# Substitutions in a minibinder against prefoldin subunit 1

The target is prefoldin subunit 1 from Sordariomycetes.

Target sequence: MPTPHLFKQRELRHNKSVSPSAASVFQQTKMSISNEALQKLAREIEVQAASAQQQIGIARTQIAGKQREERLVKLTLSELSGLPNETVVYEGVGKMFAAIPVTDMAQKLEGQTRDLDNEVEKLRKRLVYLETTHKNSREHIEQMLRKA

Starting minibinder sequence: SNNNRFPAYILDGESAIIYFIANDKLRYLRVPAELAEEYARAIGEAVREGRYKEDEDGELELDLEFQ

Folding the sequences together gives this model.
């Protein structure tokens, strides 16, 4: 996924090799970065980084919860595998119990495992995106603060 | 969550085995078959309401309420 761009290319004239610019009025407005504008941009990036950090925590919690759920489903499948194929399981459905062949219940649980794997994989990809965005924001702030 | 599938039970002769989940463990309880649904419902309610305590040996004590 592309990173959301707070993207503005700035070119400052403080290198040894200076090429004159012909666009005086337009360039003068764009070339001058005040300490106040820099501080505002840094605060905006810090807010973005904090939001990303919060979302990283949420995604990690969601992954852990789904992995815990999958572990329990797999334990249930292991327990059911020891039962005769003709066994009837009374499964909770709301406030009622419904009879289902153990083989049908096993098929449902296997499908649930696949769905949980897919959900975890989607969350892992989101986590990579969030961690990359956070790292890029932090590196951007450090570069801005190191400018002489 | 899929916790609405538990408790679940099977019949084993004159007994029933009730499976349920509490504290991230799959657990079971054997009861007379004629009490299976009543106990399964009571266990489900106790688990949802947190009316249980796990002792140092890992055994679960349930505070069951029957209708």
């Amino acid at each position: 996924m592309p990173t959301p761009h707070l993207f503005k290319q700035r070119e400052l004239r403080h290198n040894k090799s200076v090429s004159p610019s012909a666009a005086s009025v337009f360039q003068q407005t764009k070339m001058s970065i005040s300490n106040e504008a820099l501080q505002k941009l840094a605060r905006e990036i810090e807010v973005q980084a904090a939001s990303a950090q919060q979302q990283i925590g949420i995604a990690r919690t969601q992954i852990a919860g789904k992995q815990r759920e999958e572990r329990l489903v797999k334990l249930t499948l292991s327990e059911l595998s020891g039962l005769p194929n003709e066994t009837v399981v009374y499964e909770g459905v709301g406030k009622m119990f419904a009879a289902i062949p153990v083989t049908d219940m096993a098929q449902k649980l296997e499908g649930q495992t696949r769905d949980l794997d897919n959900e975890v994989e989607k969350l892992r990809k989101r986590l990579v995106y969030l961690e990359t965005t956070h790292k890029n924001s932090r590196e951007h702030i450090e570069q801005m603060l190191r400018k002489a | 969550s899929n916790n609405n599938r538990f408790p679940a039970y099977i019949l084993d002769g004159e007994s029933a085995i009730i499976y349920f989940i509490a504290n991230d463990k799959l657990r079971y309880l054997r009861v007379p078959a004629e009490l299976a649904e009543e106990y399964a419902r009571a266990i489900g309610e106790a688990v949802r309401e947190g009316r249980y305590k796990e002792d140092e040996d890992g055994e679960l004590e349930l505070d069951l309420e029957f209708q």

All structures and binding outcomes described here are computational estimates, and none has been measured.

## Round 1: Ile10Glu

Replacing Ile10 in the binder's first strand with glutamate is expected to reduce affinity. The isoleucine rests against target Leu83, Thr87 and Val89, whereas the variant cannot be placed reliably on the target. A carboxylate probably pays too much to shed its water beside this largely nonpolar patch. The starting design remains the baseline.

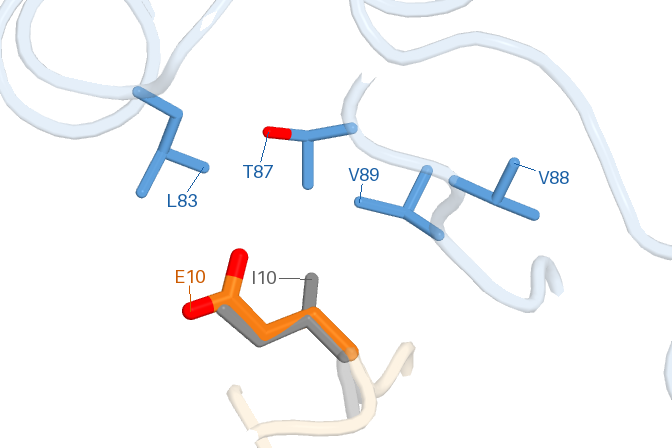
Binder Ile10Glu, with the old side chain in gray, the new one in orange, and target Leu83, Thr87, Val88 and Val89 in blue. The close-ups each come from a single predicted structure, whose polar contacts are dashed; the description keeps to bonds found in a majority of the models.

## Round 2: Asn4Ile and Asp24Trp

Together, the binder loop substitutions Asn4Ile and Asp24Trp are expected to leave affinity about the same. Asn4 only grazes target Gly92 and Val93, while Ile4 lies against target Met105 and Leu109. Trp24 gives up the aspartate's salt bridge to target Arg68 but contacts both that residue and target Leu72. New nonpolar contacts may offset the lost charge pair, although the individual effects cannot be separated. Neither substitution is kept.

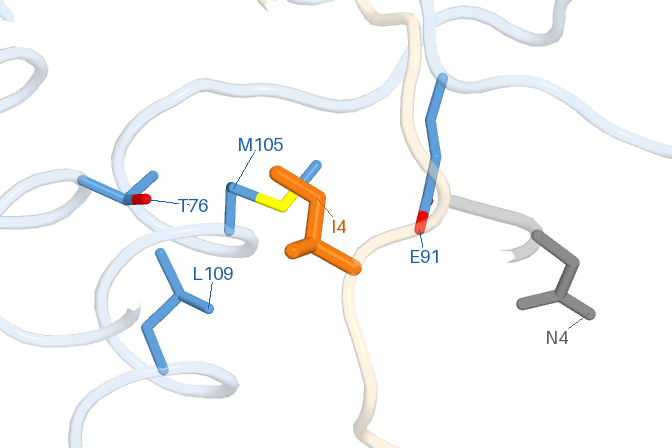
Asn4Ile, with the old binder superposed on the new pose, beside target Thr76, Glu91, Met105 and Leu109.

## Round 3: Asp24Pro

Asp24Pro, in the loop between the binder's second and third strands, is expected to hurt binding. Asp24 pairs with target Arg68, and with proline in its place the complex becomes uncertain. Proline cannot supply the charge, and its ring may also distort the turn. The baseline is unchanged.

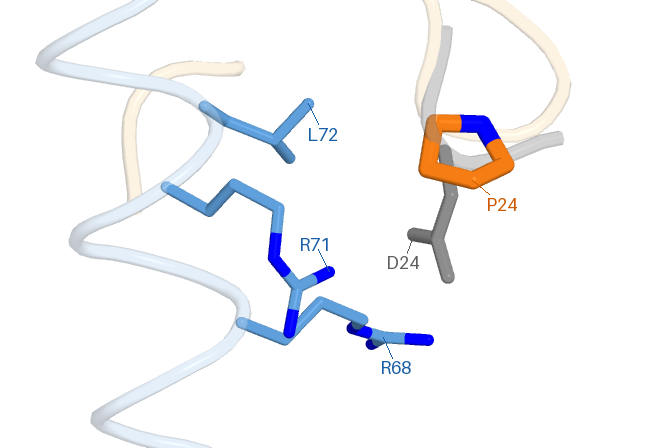
Binder Asp24Pro near target Arg68, Arg71 and Leu72.

## Round 4: Arg5Glu

Lower affinity is expected from Arg5Glu, a charge reversal in the binder's N-terminal loop. Arg5 forms a salt bridge with target Glu91 and a backbone hydrogen bond with target Gly92. No dependable binding geometry emerges for the variant, plausibly because attraction to an acidic surface has become repulsion. Arg5 stays.

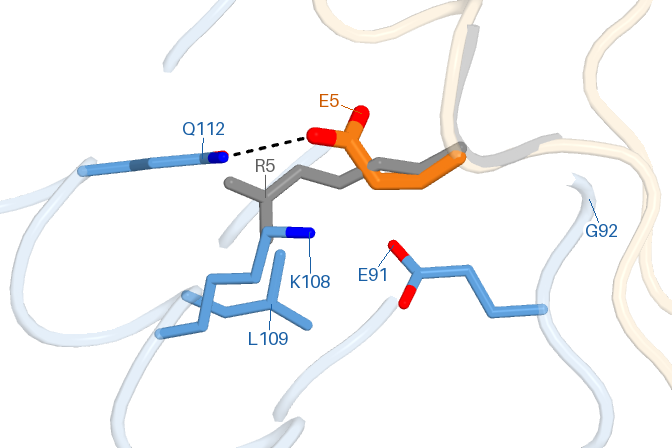
Binder Arg5Glu with target Glu91, Gly92, Lys108, Leu109 and Gln112.

## Round 5: Asp24Gly

The binder loop substitution Asp24Gly is expected to reduce affinity. Glycine has no side chain to replace the salt bridge and packing with target Arg68, and the binder's placement is unresolved. Taken with the proline and tryptophan variants, this suggests that a side chain able to reach Arg68 is useful here, though added loop flexibility could also matter. The baseline retains Asp24.

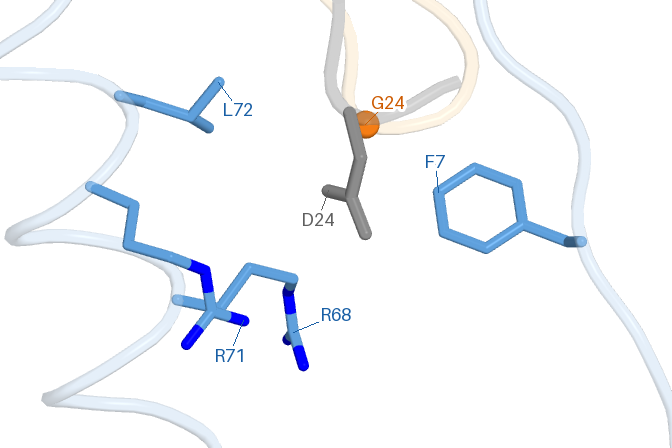
Binder Asp24Gly with target Phe7, Arg68, Arg71 and Leu72.

## Round 6: Ile10His

Histidine in place of Ile10, in the binder's first strand, is expected to enhance affinity. His10 meets the same target residues as isoleucine: Leu83, Thr87 and Val89. Elsewhere, binder Pro7 gains a backbone hydrogen bond with target Gly92, and binder Leu11 loses contact with target Tyr90. Unlike glutamate, a mostly neutral imidazole may cover the patch while letting the neighboring backbone settle differently. Ile10His enters the baseline.

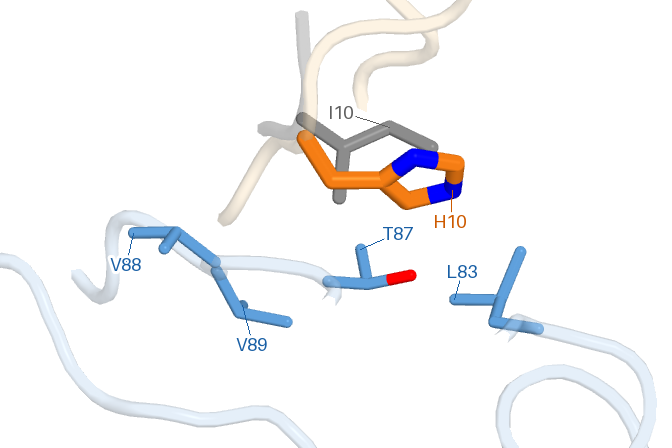
Binder Ile10His beside target Leu83, Thr87, Val88 and Val89.

## Round 7: Phe6Pro

In the binder's N-terminal loop, Phe6Pro is expected to hurt binding. Phe6 leans on target Thr76, but the proline variant yields no trustworthy pose. In this baseline, removing the aromatic contact and restricting the backbone may leave the loop without enough support. The substitution is set aside.

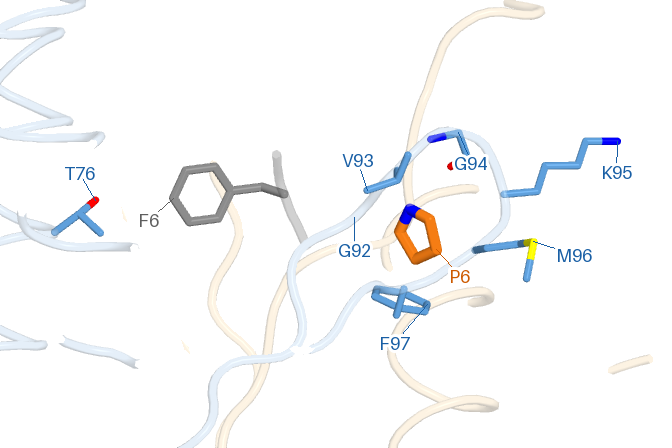
Binder Phe6Pro, superposed on the earlier design's pose, with target Thr76, Gly92, Val93, Gly94, Lys95, Met96 and Phe97.

## Round 8: Ala8Ile

Ala8Ile, in the binder's first strand, is expected to enhance affinity greatly. Alanine contacts target Glu91, and isoleucine keeps that contact while extending to target Met105. Binder Asn2 also comes to rest against target Glu69. The larger nonpolar side chain probably fills space that alanine leaves open, and its β-branching suits a strand. The baseline now carries Ala8Ile and Ile10His.

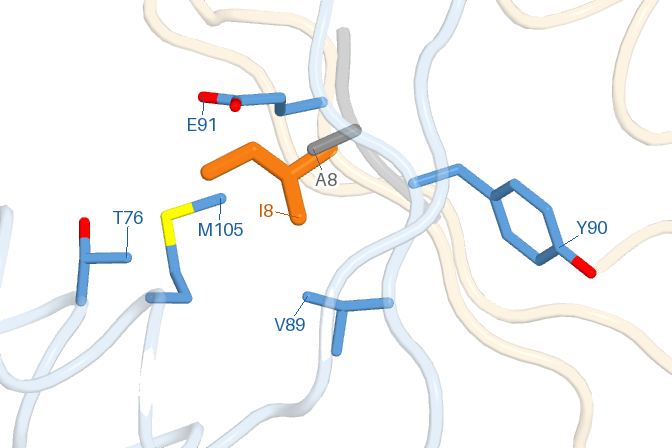
Binder Ala8Ile among target Thr76, Val89, Tyr90, Glu91 and Met105.

## Round 9: Tyr19Phe

A reduction in affinity is expected when Tyr19, in the binder's second strand, becomes phenylalanine. Both rings lie against target Glu79, so the contacts do not explain the difference. The hydroxyl may suit this polar neighborhood, although no specific hydrogen bond is evident. Tyr19 is retained.

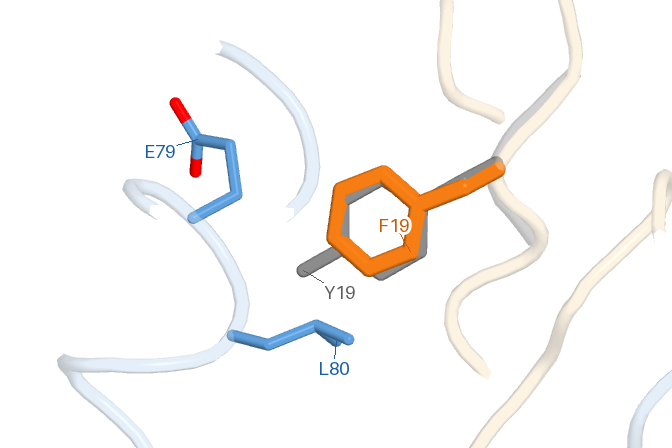
Binder Tyr19Phe beside target Glu79 and Leu80.

## Round 10: Tyr19Gln

At the same binder position, Tyr19Gln is expected to hurt binding. Where tyrosine packs against target Glu79, glutamine only brushes target Thr76, Glu79 and Leu80. Binder Tyr28 gains packing and a hydrogen bond with Glu79, but binder Arg5 loses its salt bridge to target Glu91 and its backbone bond to target Gly92. Binder Asn2 also stops packing against target Glu69. Polarity alone apparently cannot replace the ring, and the baseline stands.

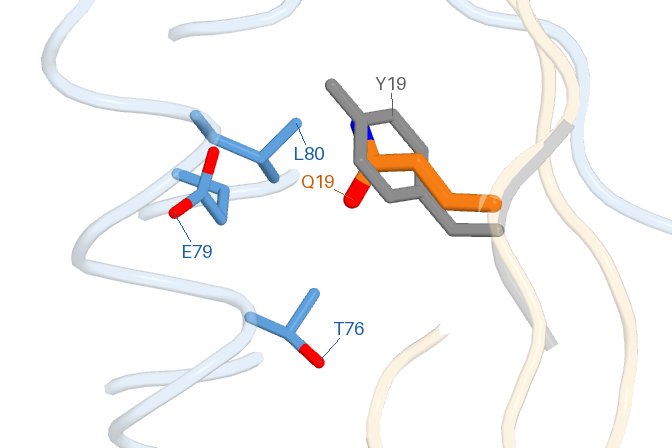
Binder Tyr19Gln with target Thr76, Glu79 and Leu80.

## Round 11: Ile8Lys

Changing Ile8 to lysine in the binder's first strand is expected to reduce affinity sharply. Ile8 sits against target Glu91 and Met105, whereas the variant has no well-defined bound arrangement. Despite the nearby glutamate, the site seems to favor nonpolar bulk over a flexible, charged side chain. Ile8 remains.

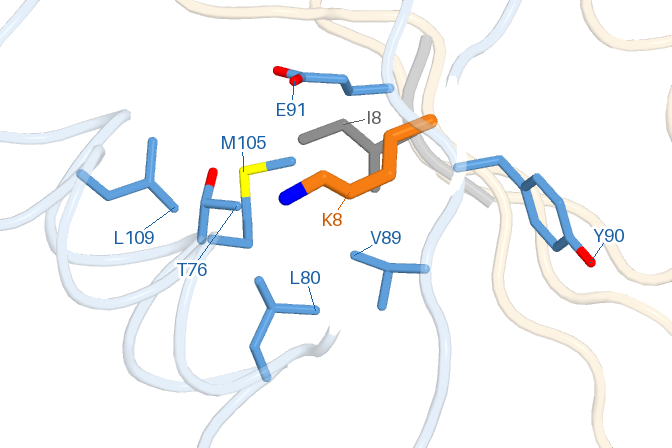
Binder Ile8Lys, overlaid on the earlier design's pose, with target Thr76, Leu80, Val89, Tyr90, Glu91, Met105 and Leu109.

## Round 12: Pro7Tyr and Asp24Glu

The binder loop substitutions Pro7Tyr and Asp24Glu are jointly expected to hurt binding considerably. Tyr7 preserves proline's backbone bond to target Gly92 and its contact with target Phe97, adding packing against Gly92 and a hydrogen bond to the backbone of target Gly94. Glu24 maintains the salt bridge to target Arg68, and binder Ile8 gains contact with target Tyr90.

Against these gains, binder Arg5 loses its bonds to target Glu91 and Gly92, and binder Asn2 its packing with target Glu69. A disturbed N-terminal loop may outweigh the local additions, but neither substitution can be blamed individually. Both are dropped.

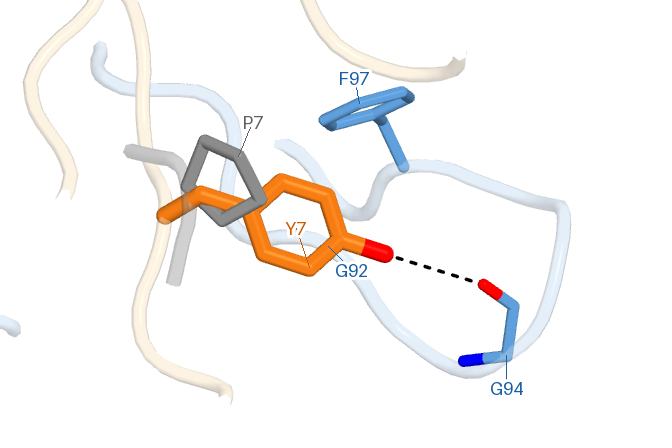
Binder Pro7Tyr with target Gly92, Gly94 and Phe97.

## Round 13: His10Arg and Arg41Glu

Combining His10Arg in the binder's first strand with Arg41Glu in its helix is expected to reduce affinity. Arg10 still contacts target Leu83, but no longer Thr87 or Val89. Glu41 lacks arginine's hydrogen bond to the backbone of target Lys95 and only skims target Phe97. Binder Arg5 loses its backbone bond to target Gly92 and meets target Lys108, while binder Leu11 regains target Tyr90. Either substitution could be responsible, and neither is adopted.

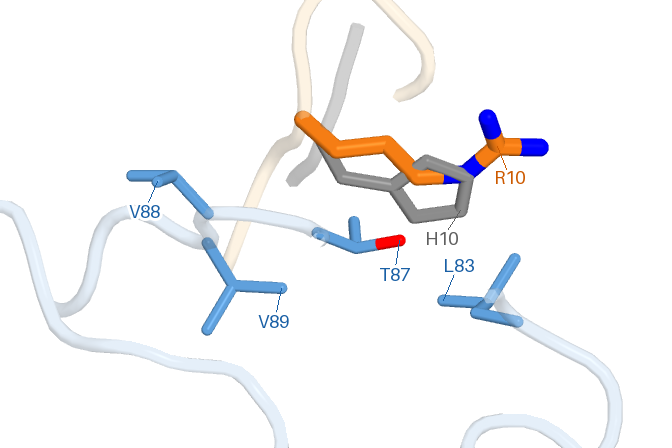
Binder His10Arg beside target Leu83, Thr87, Val88 and Val89.

## Round 14: Phe6Pro and Tyr28Lys

Phe6Pro in the binder's N-terminal loop, paired with Tyr28Lys in its third strand, is expected to help binding. Position 6 moves its contact from target Thr76 to target Gly92. Tyr28 has no persistent partner, whereas Lys28 packs against target Glu79 and forms a salt bridge with it. Binder Arg5 trades its bonds to target Glu91 and Gly92 for packing and a salt bridge with target Glu69, against which binder Asn2 no longer packs.

Phe6Pro alone is unfavorable in round 7, which makes the lysine a plausible contributor. That earlier baseline lacks Ile8, however, so the proline may also behave differently here. Both substitutions join the baseline.

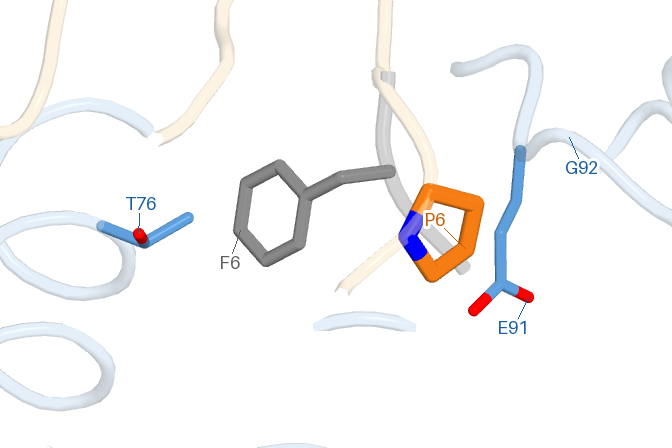
Binder Phe6Pro with target Thr76, Glu91 and Gly92.

## Round 15: Tyr19Phe

On this baseline, Tyr19Phe in the binder's second strand is expected to make little difference to affinity. Either ring contacts target Glu79, although binder Lys28 loses its packing there in the variant. The contrast with round 9 suggests that the hydroxyl matters less once lysine gives Glu79 a charged partner. The baseline keeps tyrosine.

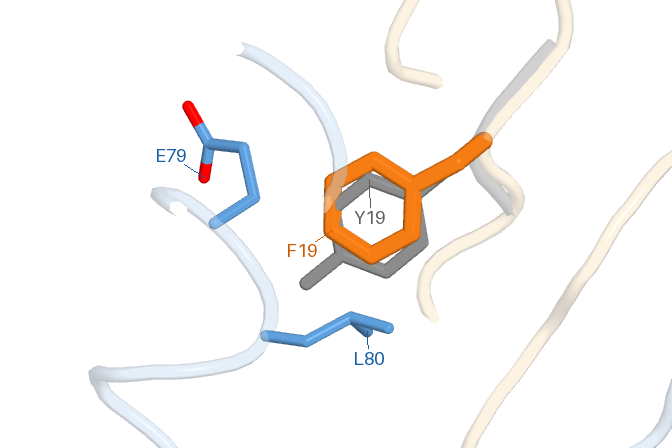
Binder Tyr19Phe next to target Glu79 and Leu80.

## Round 16: Arg41Glu

No appreciable change in affinity is expected from Arg41Glu alone, in the binder's helix. The hydrogen bond to the backbone of target Lys95 disappears, leaving glancing contact with target Lys95 and Phe97. That bond therefore appears dispensable, which points to His10Arg as the likelier liability in round 13, though the baselines differ. Arg41 stays.

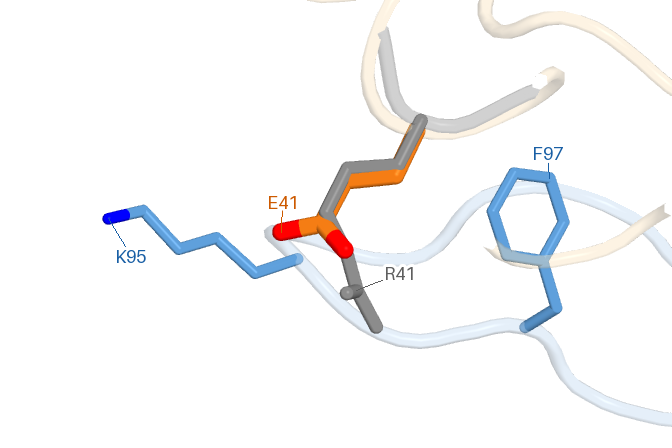
Binder Arg41Glu near target Lys95 and Phe97.

## Round 17: Ile21Arg

Ile21Arg, in the binder's second strand, is expected neither to help nor to hurt. Arginine preserves the contact with target Leu72 and adds a salt bridge to target Glu69. Binder Leu26 gains contact with target Thr76, while binder Arg5 stops packing against Glu69. Two arginines sharing one carboxylate may offer little more than one does. The substitution is not carried forward.

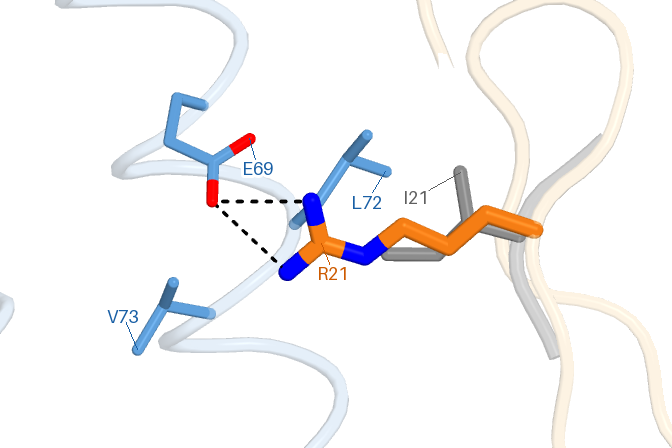
Binder Ile21Arg with target Glu69, Leu72 and Val73.

## Round 18: Pro7Thr

Affinity is expected to stay about level with Pro7Thr, in the binder's N-terminal loop. Threonine makes the same backbone hydrogen bond to target Gly92, and binder Pro6 gains contact with target Glu91. Because the bond uses main-chain atoms, it probably tolerates this modest change of side chain. The baseline is unchanged.

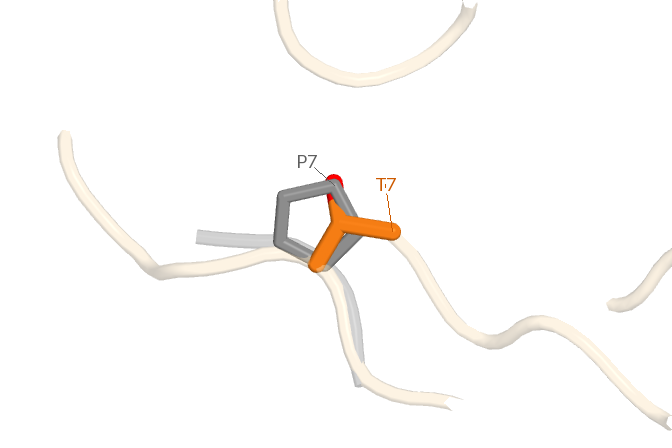
Binder Pro7Thr, with no target residue near enough to be drawn.

## The final design

The best design is the baseline from round 14, carrying Phe6Pro, Ala8Ile, Ile10His and Tyr28Lys. Together, these substitutions are expected to enhance affinity greatly over the starting design.

Final sequence: SNNNRPPIYHLDGESAIIYFIANDKLRKLRVPAELAEEYARAIGEAVREGRYKEDEDGELELDLEFQ

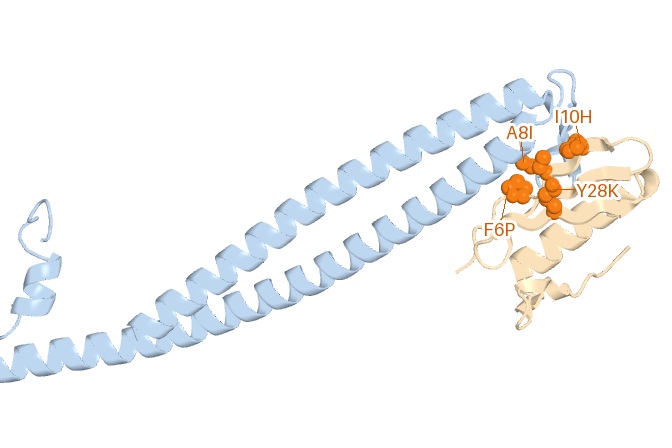
The whole final complex, with the target in pale blue, the binder in pale orange and the side chains that differ from the start as orange spheres.

## What this target wants from a binder

The predictions favor an interface built around the binder's first strand. Binder Tyr9 pairs its backbone with target Tyr90 and packs against target Tyr90 and Phe97, while binder Pro7 bonds to the backbone of target Gly92. Position 8 does best with a branched nonpolar side chain, here isoleucine, reaching target Val89 and Met105. At position 10, histidine is preferred for covering target Leu83, Thr87 and Val89.

Along the adjacent target helix, the predictions favor positive charges facing acidic residues, with binder Arg5 at target Glu69 and binder Lys28 at target Glu79, supported by an aromatic ring at binder position 19. Binder Ile21 and Leu26 add nonpolar contacts with target Leu72 and Leu75, and binder Glu37 and Ala40 rest against target Phe97. Binder positions 21 and 41 tolerate the replacements tried.

The binder changes predicted to be unfavorable are lysine at position 8, glutamate at 5 or 10, probably arginine at 10, glutamine at 19, and proline or glycine at 24. Effects at positions 6 and 19 depend on the surrounding sequence, so substitutions there merit reassessment whenever the baseline changes.